The target is a carrier domain-containing protein from Planctomycetota, and the binder is a minibinder of 88 residues.

Target sequence: MTPSIADAVTTTIRSVLRDTGRDGREITPASVLAADIGLDSLDLAQTIVLLERSLGIDPFRSAPTTGSRPPLRTVSDLIAIYTSALNDSLDHS
Starting binder sequence: SEEKELELFEAMFEAFRDILPSARRRGRRRVKRLLRELIAEIAKVFGEDELEELLEEDEEDPFFWVRILEELAKIRRKLEEKARRARR

The two are predicted to dock like this:
């Protein structure tokens, strides 16, 4: 049974927030990364790097099939990128 | 060779990934400076004008560094494909 991607995302965001004294904020799948949680660009990139290390998943391994930009507004958007990348690696392409 | 090109890119990308989480130890301003210097070097070494263009965008944009990460991943895929085709 694999660990939950959602749990890894939440734990990682809390770690990033703790580094800047912003721990204790509520984190739910609906939380908006910038507006609700307060992650700036460096925070979000740090979160992604830390997630890649903890999950072993490159979130950008799968090329986007639509649009030129990923829709990284919410925690659920971030979870979805790693879920998609995991599923793509399992397809043995 | 294409494999050595990929190996060099991988080493530089890993350095980028190592610098990002060090913001607490090094300070955010210094991390941003180191990241910008590294990205400029990658753009020069690999002839990737798109990376240099991203550095000119507004750093206050909440996705500035994420777009750079995404572009690095795209370049990696290009170099992997190039190396794979060269093995034929």
């Amino acid at each position: 049974m694999t660990p939950s991607i959602a749990d890894a995302v939440t734990t990682t965001i809390r770690s990033v927030l703790r580094d800047t004294g912003r721990d204790g904020r509520e984190i739910t799948p609906a939380s908006v990364l910038a507006a609700d949680i307060g992650l700036d660009s460096l925070d979000l990139a740090q979160t992604i790097v830390l997630l890649e290390r903890s999950l072993g998943i490159d979130p950008f391994r799968s090329a986007p099939t639509t649009g030129s930009r990923p829709p990284l507004r919410t925690v659920s958007d971030l979870i979805a990128i790693y879920t998609s990348a995991l599923n793509d690696s399992l397809d043995h392409s | 060779s294409e494999e050595k090109e990929l190996e060099l890119f991988e080493a530089m990308f890993e350095a980028f990934r190592d610098i990002l989480p060090s913001a607490r130890r090094r300070g955010r301003r210094r991390v941003k400076r180191l990241l910008r210097e590294l990205i400029a070097e990658i753009a020069k070494v690999f002839g990737e004008d798109e990376l240099e263009e991203l550095l000119e965008e507004d750093e206050e944009d909440p996705f500035f560094w994420v777009r750079i990460l995404e572009e690095l991943a795209k370049i990696r895929r290009k170099l992997e494909e190039k190396a794979r085709r060269a093995r034929r």

Every effect on binding described here comes from a model's structure predictions; none has been measured in a laboratory.

Mutant 1: Leu35Met, Asp61Glu and Phe64Asn

The starting design is the first incumbent. In it, helix residue Leu35 grazes the target's Leu42, loop residue Asp61 brushes the target's Ser41, and Phe64, on the last helix, makes a backbone hydrogen bond to Ser41. What happens when all three change?

Result: The mutant is a poorer predicted binder, so the incumbent stays. Met35 packs against Leu42, but Glu61 settles on nothing and Asn64 loses the backbone hydrogen bond. Nearby, the binder's Phe63 also gives up its packing on the target's Leu44 and Leu72. Losing that greasy contact may be the cost, though the three mutations cannot be separated.

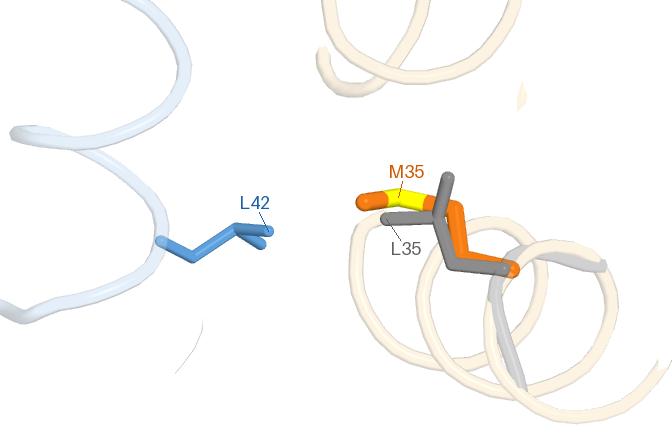
Leu35Met in close-up, old side chain gray and new one orange, with the target's Leu42 in blue. The close-ups each come from a single predicted structure, whose polar contacts are dashed; the description keeps to bonds found in a majority of the models.

Mutant 2: Lys32Arg

Lys32 sits on the second helix and lays its side chain against the target's Leu42. Does it matter which positively charged residue does this?

Result: The mutant comes out level with the incumbent, which is kept. Arg32 packs on Leu42 just as Lys32 does. The likely reason is that both side chains are long and carry the same charge.

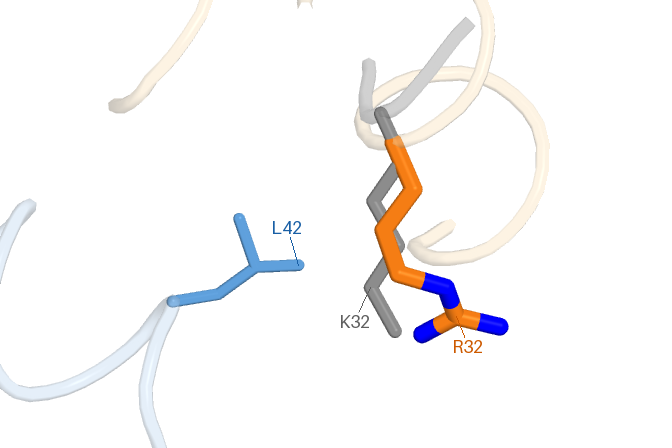
Close-up of Lys32Arg beside the target's Leu42.

Mutant 3: Phe63Glu

Phe63 lies in the loop before the last helix, packed on the target's Leu44 and Leu72. Can an acidic side chain replace an aromatic one here?

Result: This mutant comes out ahead in the prediction and becomes the incumbent, carrying Glu63 forward. Glu63 forms a salt bridge with the target's Arg69, hydrogen-bonds to the backbone of Leu72 and still packs on Leu72. Opposite charges probably explain the gain: Arg69 offers a partner that Phe63 could not use.

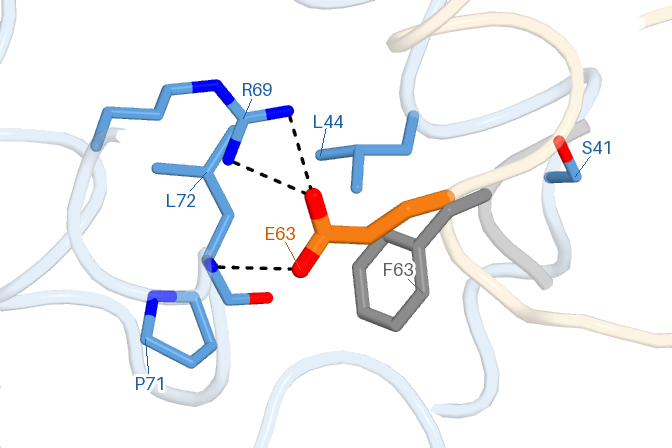
Close-up of Phe63Glu with the target's Ser41, Leu44, Arg69, Pro71 and Leu72.

Mutant 4: Leu20Ile

On the first helix, Leu20 packs against the target's Leu42, Ala45 and Val49. How much does the shape of this greasy side chain count?

Result: Very little, it seems; the prediction is a tie and the incumbent keeps Leu20. Ile20 packs on Ala45, Gln46 and Val49, trading one neighbor for another. Similar size and greasiness would account for that.

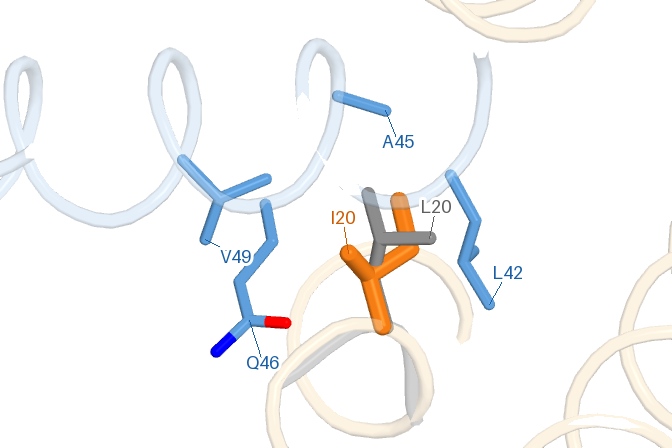
Close-up of Leu20Ile with the target's Leu42, Ala45, Gln46 and Val49.

Mutant 5: Glu63Ile, Glu70Gln and Ala73Gly

Glu63 holds the target's Arg69 and Leu72. Glu70, on the last helix, bridges to Arg69 too and packs on the target's Phe60, which Ala73 also touches. Can the interface spare both acids?

Result: The combination is expected to hurt, and the incumbent stands. Ile63 only skims Ser41, Leu44 and Leu72, Gln70 keeps Phe60 but not Arg69, and Gly73 hardly meets the target. Both negative partners of Arg69 are gone, a plausible cause, but the mutations were not tested apart.

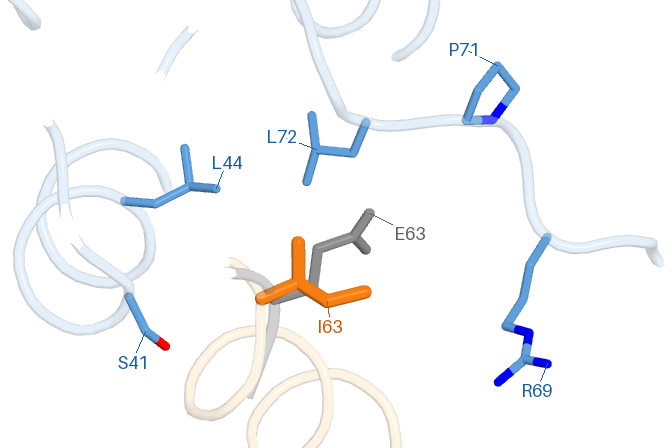
Close-up of Glu63Ile with the target's Ser41, Leu44, Arg69, Pro71 and Leu72.

Mutant 6: Glu80Met

Near the end of the last helix, Glu80 forms a salt bridge with the target's Arg61. Is that bridge needed?

Result: Apparently not. The mutant is predicted to bind about as well as the incumbent, which remains in place. Met80 finds no lasting partner on the target, so this salt bridge seems to contribute little.

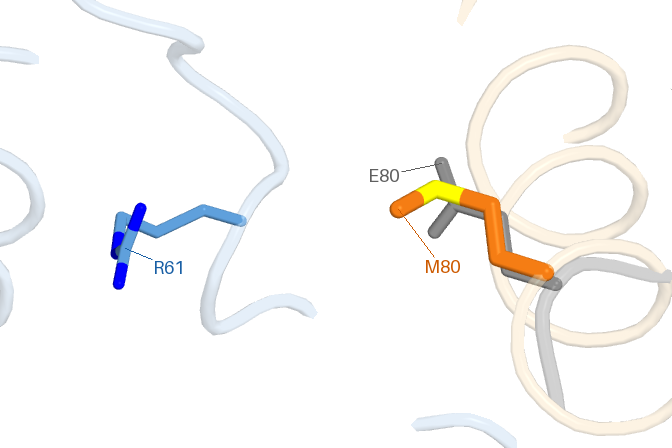
Close-up of Glu80Met with the target's Arg61.

Mutant 7: Arg17Lys, Leu20Ile and Ala73Ser

Arg17, on the first helix, packs on the target's Val49 and pairs with its Glu52. Leu20 covers Leu42, Ala45 and Val49, while Ala73 rests on Phe60. What do three conservative mutations do together?

Result: The trio is a better predicted binder and becomes the incumbent, so Lys17, Ile20 and Ser73 all go forward. Lys17 keeps both of Arg17's contacts, Ile20 packs on Leu42, Ala45 and Gln46, and Ser73 gains a hydrogen bond to the target's Asp58. That new polar contact may help, but the credit belongs to the set; Leu20Ile alone made no difference earlier.

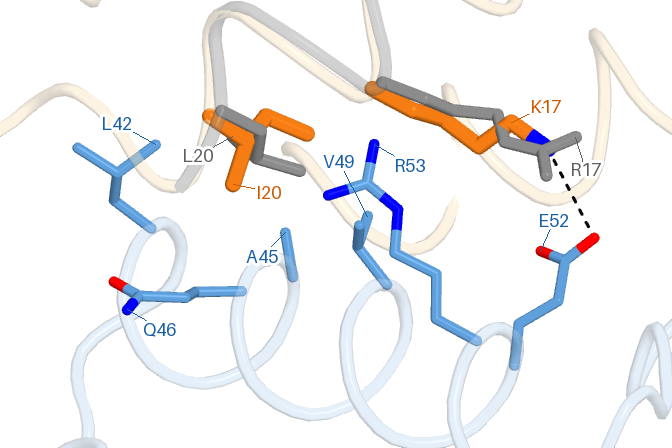
Close-up of Leu20Ile and Arg17Lys with the target's Leu42, Ala45, Gln46, Val49, Glu52 and Arg53.

Mutant 8: Asp18Ser, Glu63Ser and Arg77His

Asp18, on the first helix, pairs with the target's Arg53. Glu63 holds Arg69, Pro71 and Leu72, and Arg77, on the last helix, hydrogen-bonds to the backbone of Phe60, Arg61 and Ala63. What if all three shrink or lose charge?

Result: The mutant comes out behind in the prediction, and nothing is carried forward. Ser18 and His77 hold no target residue, and Ser63 merely skirts Ser41 and Pro71. Two acids facing target arginines have vanished, which probably matters, though no single mutation can be blamed.

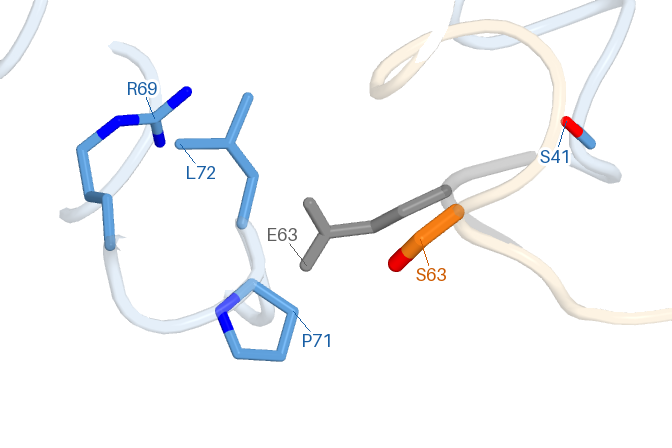
Close-up of Glu63Ser with the target's Ser41, Arg69, Pro71 and Leu72.

Mutant 9: Leu35Tyr, Pro62Ile and Lys74Asn

Leu35 grazes the target's Leu42, loop residue Pro62 packs on its Ala34, and Lys74, on the last helix, hydrogen-bonds to the backbone of its Pro64. Would larger greasy side chains at the first two positions pay off?

Result: No; this is a poorer predicted binder, and the incumbent holds. Tyr35 does pack on Leu42, and Ile62 reaches Leu33, Ala34, Leu39 and Leu44, adding a backbone hydrogen bond to Ser41. Asn74 loses its hydrogen bond, perhaps because it is shorter, but the contacts as a whole do not explain the result.

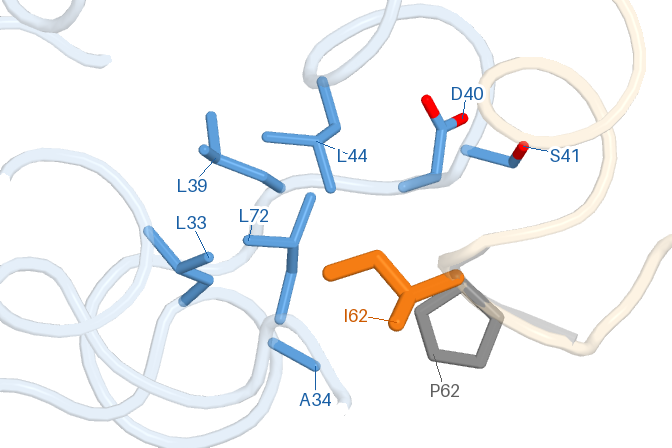
Close-up of Pro62Ile with the target's Leu33, Ala34, Leu39, Asp40, Ser41, Leu44 and Leu72.

Mutant 10: Arg28Leu, Leu35Phe and Arg77Ala

Arg28, on the second helix, bridges to the target's Asp40 and Asp43 and packs on Leu42, which Leu35 grazes. Arg77 holds the backbone of Phe60, Arg61 and Ala63. Can greasy residues stand in for the two arginines?

Result: The mutant is expected to hurt binding, so the incumbent is unchanged. Leu28 only skims Leu42, Phe35 packs there, and Ala77 touches nothing lastingly. The binder's Arg24 picks up Asp40 and Asp43, yet that does not rescue the prediction. Removing positive charge opposite two aspartates is a likely weakness, in an untangled mix.

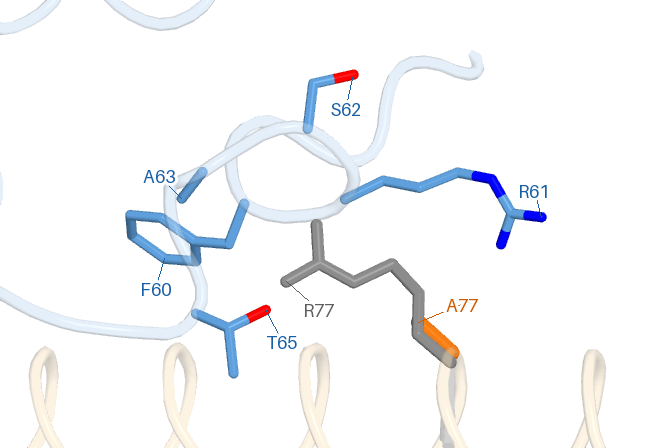
Close-up of Arg77Ala with the target's Phe60, Arg61, Ser62, Ala63 and Thr65.

Mutant 11: Val31Leu, Phe64Met and Glu70Gly

Val31, on the second helix, packs on the target's Leu42. Phe64 makes its backbone hydrogen bond to Ser41, and Glu70 pairs with Arg69 while covering Phe60. Which of these contacts survive?

Result: Only the one from residue 64 does, and the mutant is a poorer predicted binder than the incumbent, which stays. Leu31 loses Leu42, and Gly70 just brushes Phe60. Glycine has no side chain to pair with Arg69, one possible reason among the three mutations.

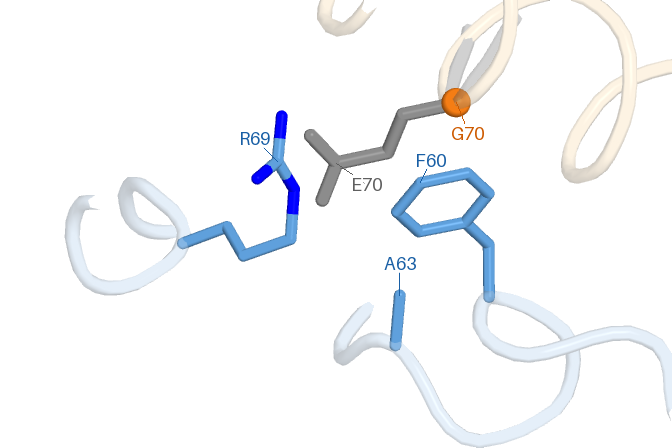
Close-up of Glu70Gly with the target's Phe60, Ala63 and Arg69.

Mutant 12: Phe64Leu

Phe64 is now changed alone. Its listed contact is a backbone hydrogen bond to the target's Ser41. Does the side chain matter at all?

Result: It seems to, since the mutant falls behind in the prediction and the incumbent keeps Phe64. Leu64 retains the hydrogen bond, while the binder's Pro62 loses its packing on Ala34. The contacts give no firm explanation; loss of the aromatic ring is one possibility.

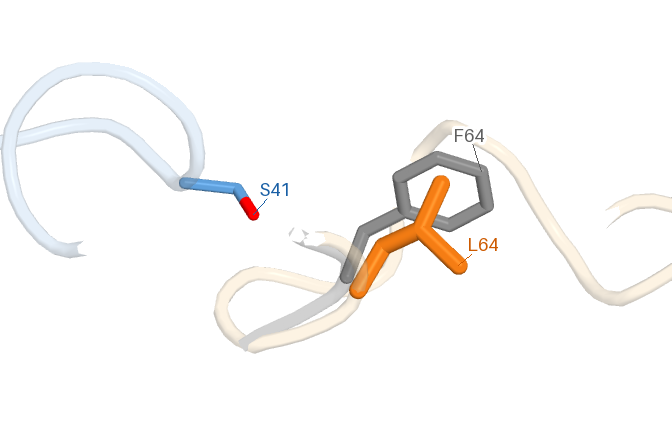
Close-up of Phe64Leu with the target's Ser41.

Mutant 13: Phe64Tyr

The same position, with the same backbone contact to Ser41, now receives a different aromatic residue. Does a ring with a hydroxyl group serve?

Result: The prediction shows no real change, and the incumbent stays as it was. Tyr64 keeps the backbone hydrogen bond. Alongside the leucine result, this suggests that an aromatic side chain suits the position.

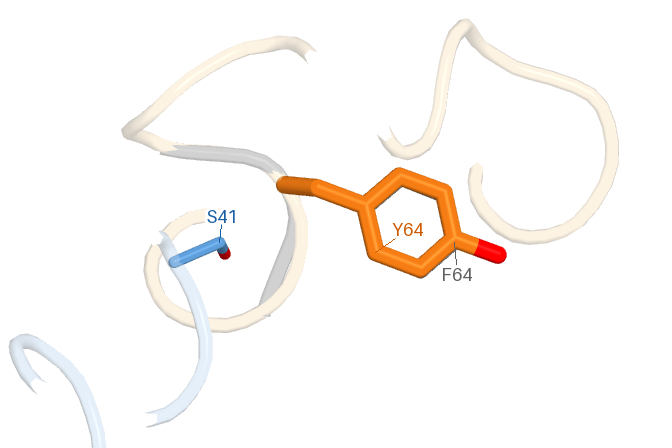
Close-up of Phe64Tyr with the target's Ser41.

Mutant 14: Arg77Glu

Arg77 hydrogen-bonds to the backbone of the target's Phe60, Arg61 and Ala63, and packs on Arg61. What does reversing its charge do?

Result: Surprisingly little: the mutant ranks level with the incumbent, which is retained. Glu77 only brushes Arg61 and Ser62. Arg77's many contacts therefore look dispensable, perhaps because a negative charge is at least compatible with nearby Arg61.

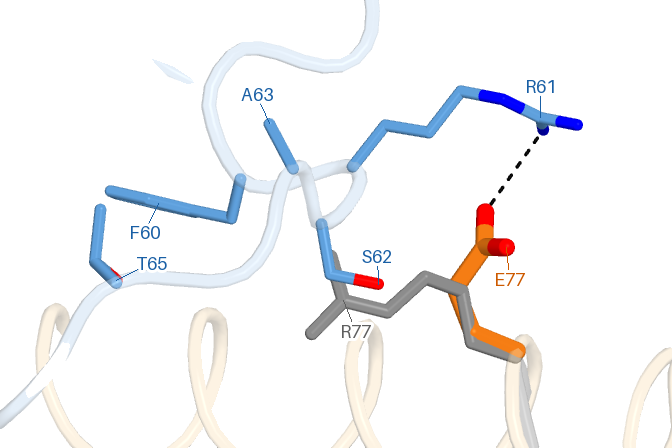
Close-up of Arg77Glu with the target's Phe60, Arg61, Ser62, Ala63 and Thr65.

Mutant 15: Lys17Tyr

Lys17 packs on the target's Val49 and forms a salt bridge with its Glu52. Could a large aromatic residue do both jobs?

Result: On contacts alone it might, yet the mutant is expected to hurt, and Lys17 remains in the incumbent. Tyr17 packs on Val49 and Glu52, hydrogen-bonds to Glu52 and adds a backbone hydrogen bond to Arg53. What it lacks is the positive charge opposite Glu52, the likeliest reason.

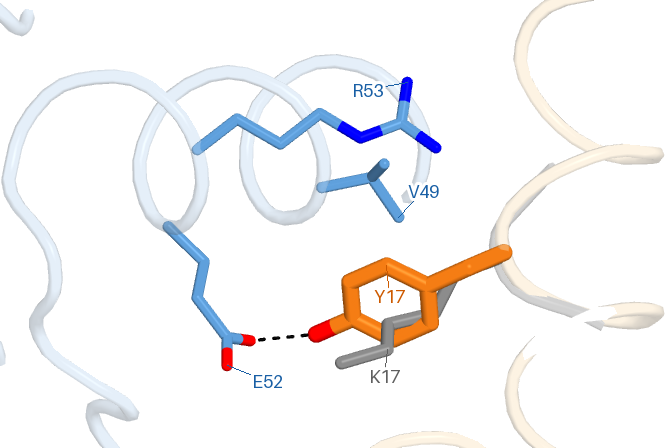
Close-up of Lys17Tyr with the target's Val49, Glu52 and Arg53.

Mutant 16: Glu59Arg, Glu63Met and Leu69Phe

Loop residue Glu59 grazes the target's Ser41, Glu63 holds Arg69, Pro71 and Leu72, and Leu69, on the last helix, packs on Ala45, Ile48 and Val49. Is more greasy bulk useful here?

Result: The mutant comes out behind, leaving the incumbent in place. Arg59 makes no lasting contact, Met63 keeps only Leu72, and Phe69 swaps Ala45 for Phe60. Losing the charge pair with Arg69 may weigh most, but the mutations arrive together.

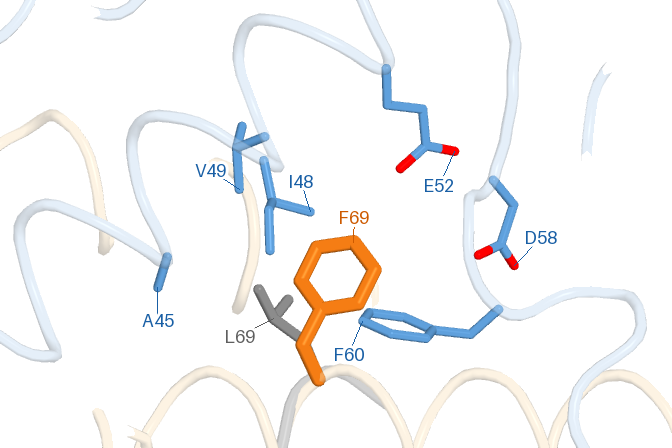
Close-up of Leu69Phe with the target's Ala45, Ile48, Val49, Glu52, Asp58 and Phe60.

Mutant 17: Ile20Ser, Arg28Lys and Val66Trp

Ile20 packs on the target's Leu42, Ala45 and Gln46. Arg28 pairs with Asp40 and Asp43, and Val66, on the last helix, packs on Leu44, Ile48 and Phe60. How does the greasy center take a small polar residue and a very large one?

Result: Badly; this is a far poorer predicted binder, and the incumbent stays. Ser20 keeps only a backbone hydrogen bond to Gln46. Trp66 holds Ile48 but moves to Arg69 and Leu72, while Lys28 preserves both salt bridges. Lost greasy packing at 20 and excess size at 66 are both plausible causes, not separable here.

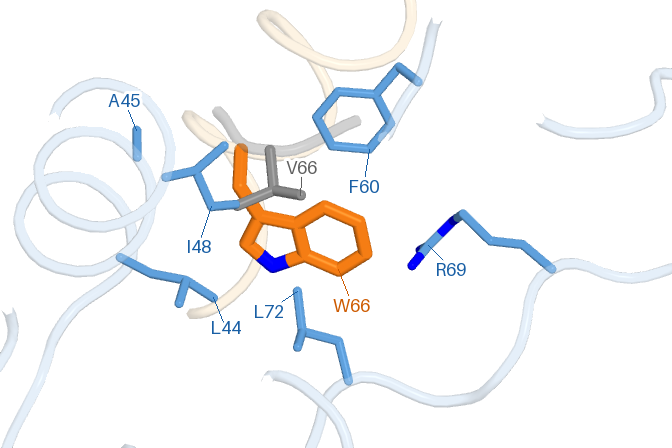
Close-up of Val66Trp with the target's Leu44, Ala45, Ile48, Phe60, Arg69 and Leu72.

Mutant 18: Pro21Leu, Arg77Glu and Ala83Val

Pro21, on the first helix, packs on the target's Gln46. Arg77 holds the backbone of Phe60, Arg61 and Ala63, and Ala83, far along the last helix, touches no target residue. Does extra greasy surface at 21 add anything?

Result: The mutant neither gains nor loses in the prediction, so the incumbent survives. Leu21 packs on Val49, Leu50 and Arg53, Glu77 on Arg61, and Val83 still on nothing. The added packing may simply be worth little here.

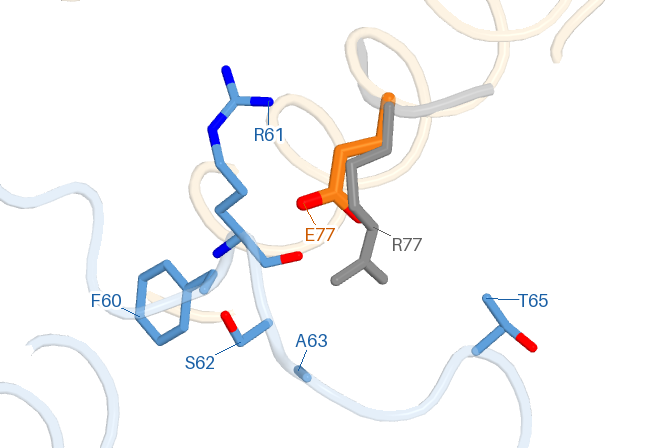
Close-up of Arg77Glu with the target's Phe60, Arg61, Ser62, Ala63 and Thr65.

The final design

The last incumbent is the overall best: the starting design plus Arg17Lys, Leu20Ile, Phe63Glu and Ala73Ser. It is a far better predicted binder than the start, and the model is confident of its interface.

Final binder sequence: SEEKELELFEAMFEAFKDIIPSARRRGRRRVKRLLRELIAEIAKVFGEDELEELLEEDEEDPEFWVRILEELSKIRRKLEEKARRARR

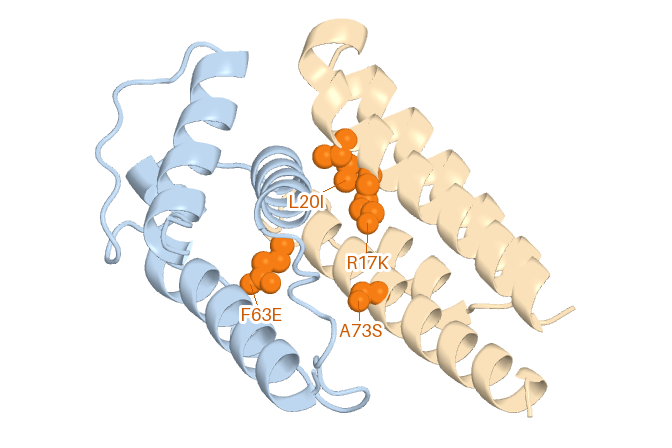
The whole final complex, target pale blue and binder pale orange, with the side chains that differ from the start as orange spheres.

What this target wants from a binder

The predictions favor a greasy center edged with matched charges. At binder position 20, leucine and isoleucine serve equally well against the target's Leu42 and Ala45. Val66 and Leu69 fill the neighboring surface; the mutants with tryptophan or phenylalanine there fare worse, though always in company.

Around that center, charge should answer charge. Position 17 favors a positive residue facing Glu52, and tyrosine alone is a poorer choice. Position 63 favors glutamate facing Arg69, the clearest single gain. Glu70 facing Arg69, Asp18 facing Arg53 and Arg28 facing Asp40 and Asp43 look worth keeping, but were changed only in groups.

Position 64 favors an aromatic ring: tyrosine matches phenylalanine, and leucine does not. Ser73 reaches Asp58 in a successful trio, so its own share is unknown.

Not every contact earns its place. Glu80 and Arg77 can each be replaced without predicted loss, by methionine and glutamate respectively. The predictions advise against stripping the charges that face Arg69 and Glu52, putting small polar residues in the greasy center, or judging a mutation by its number of contacts.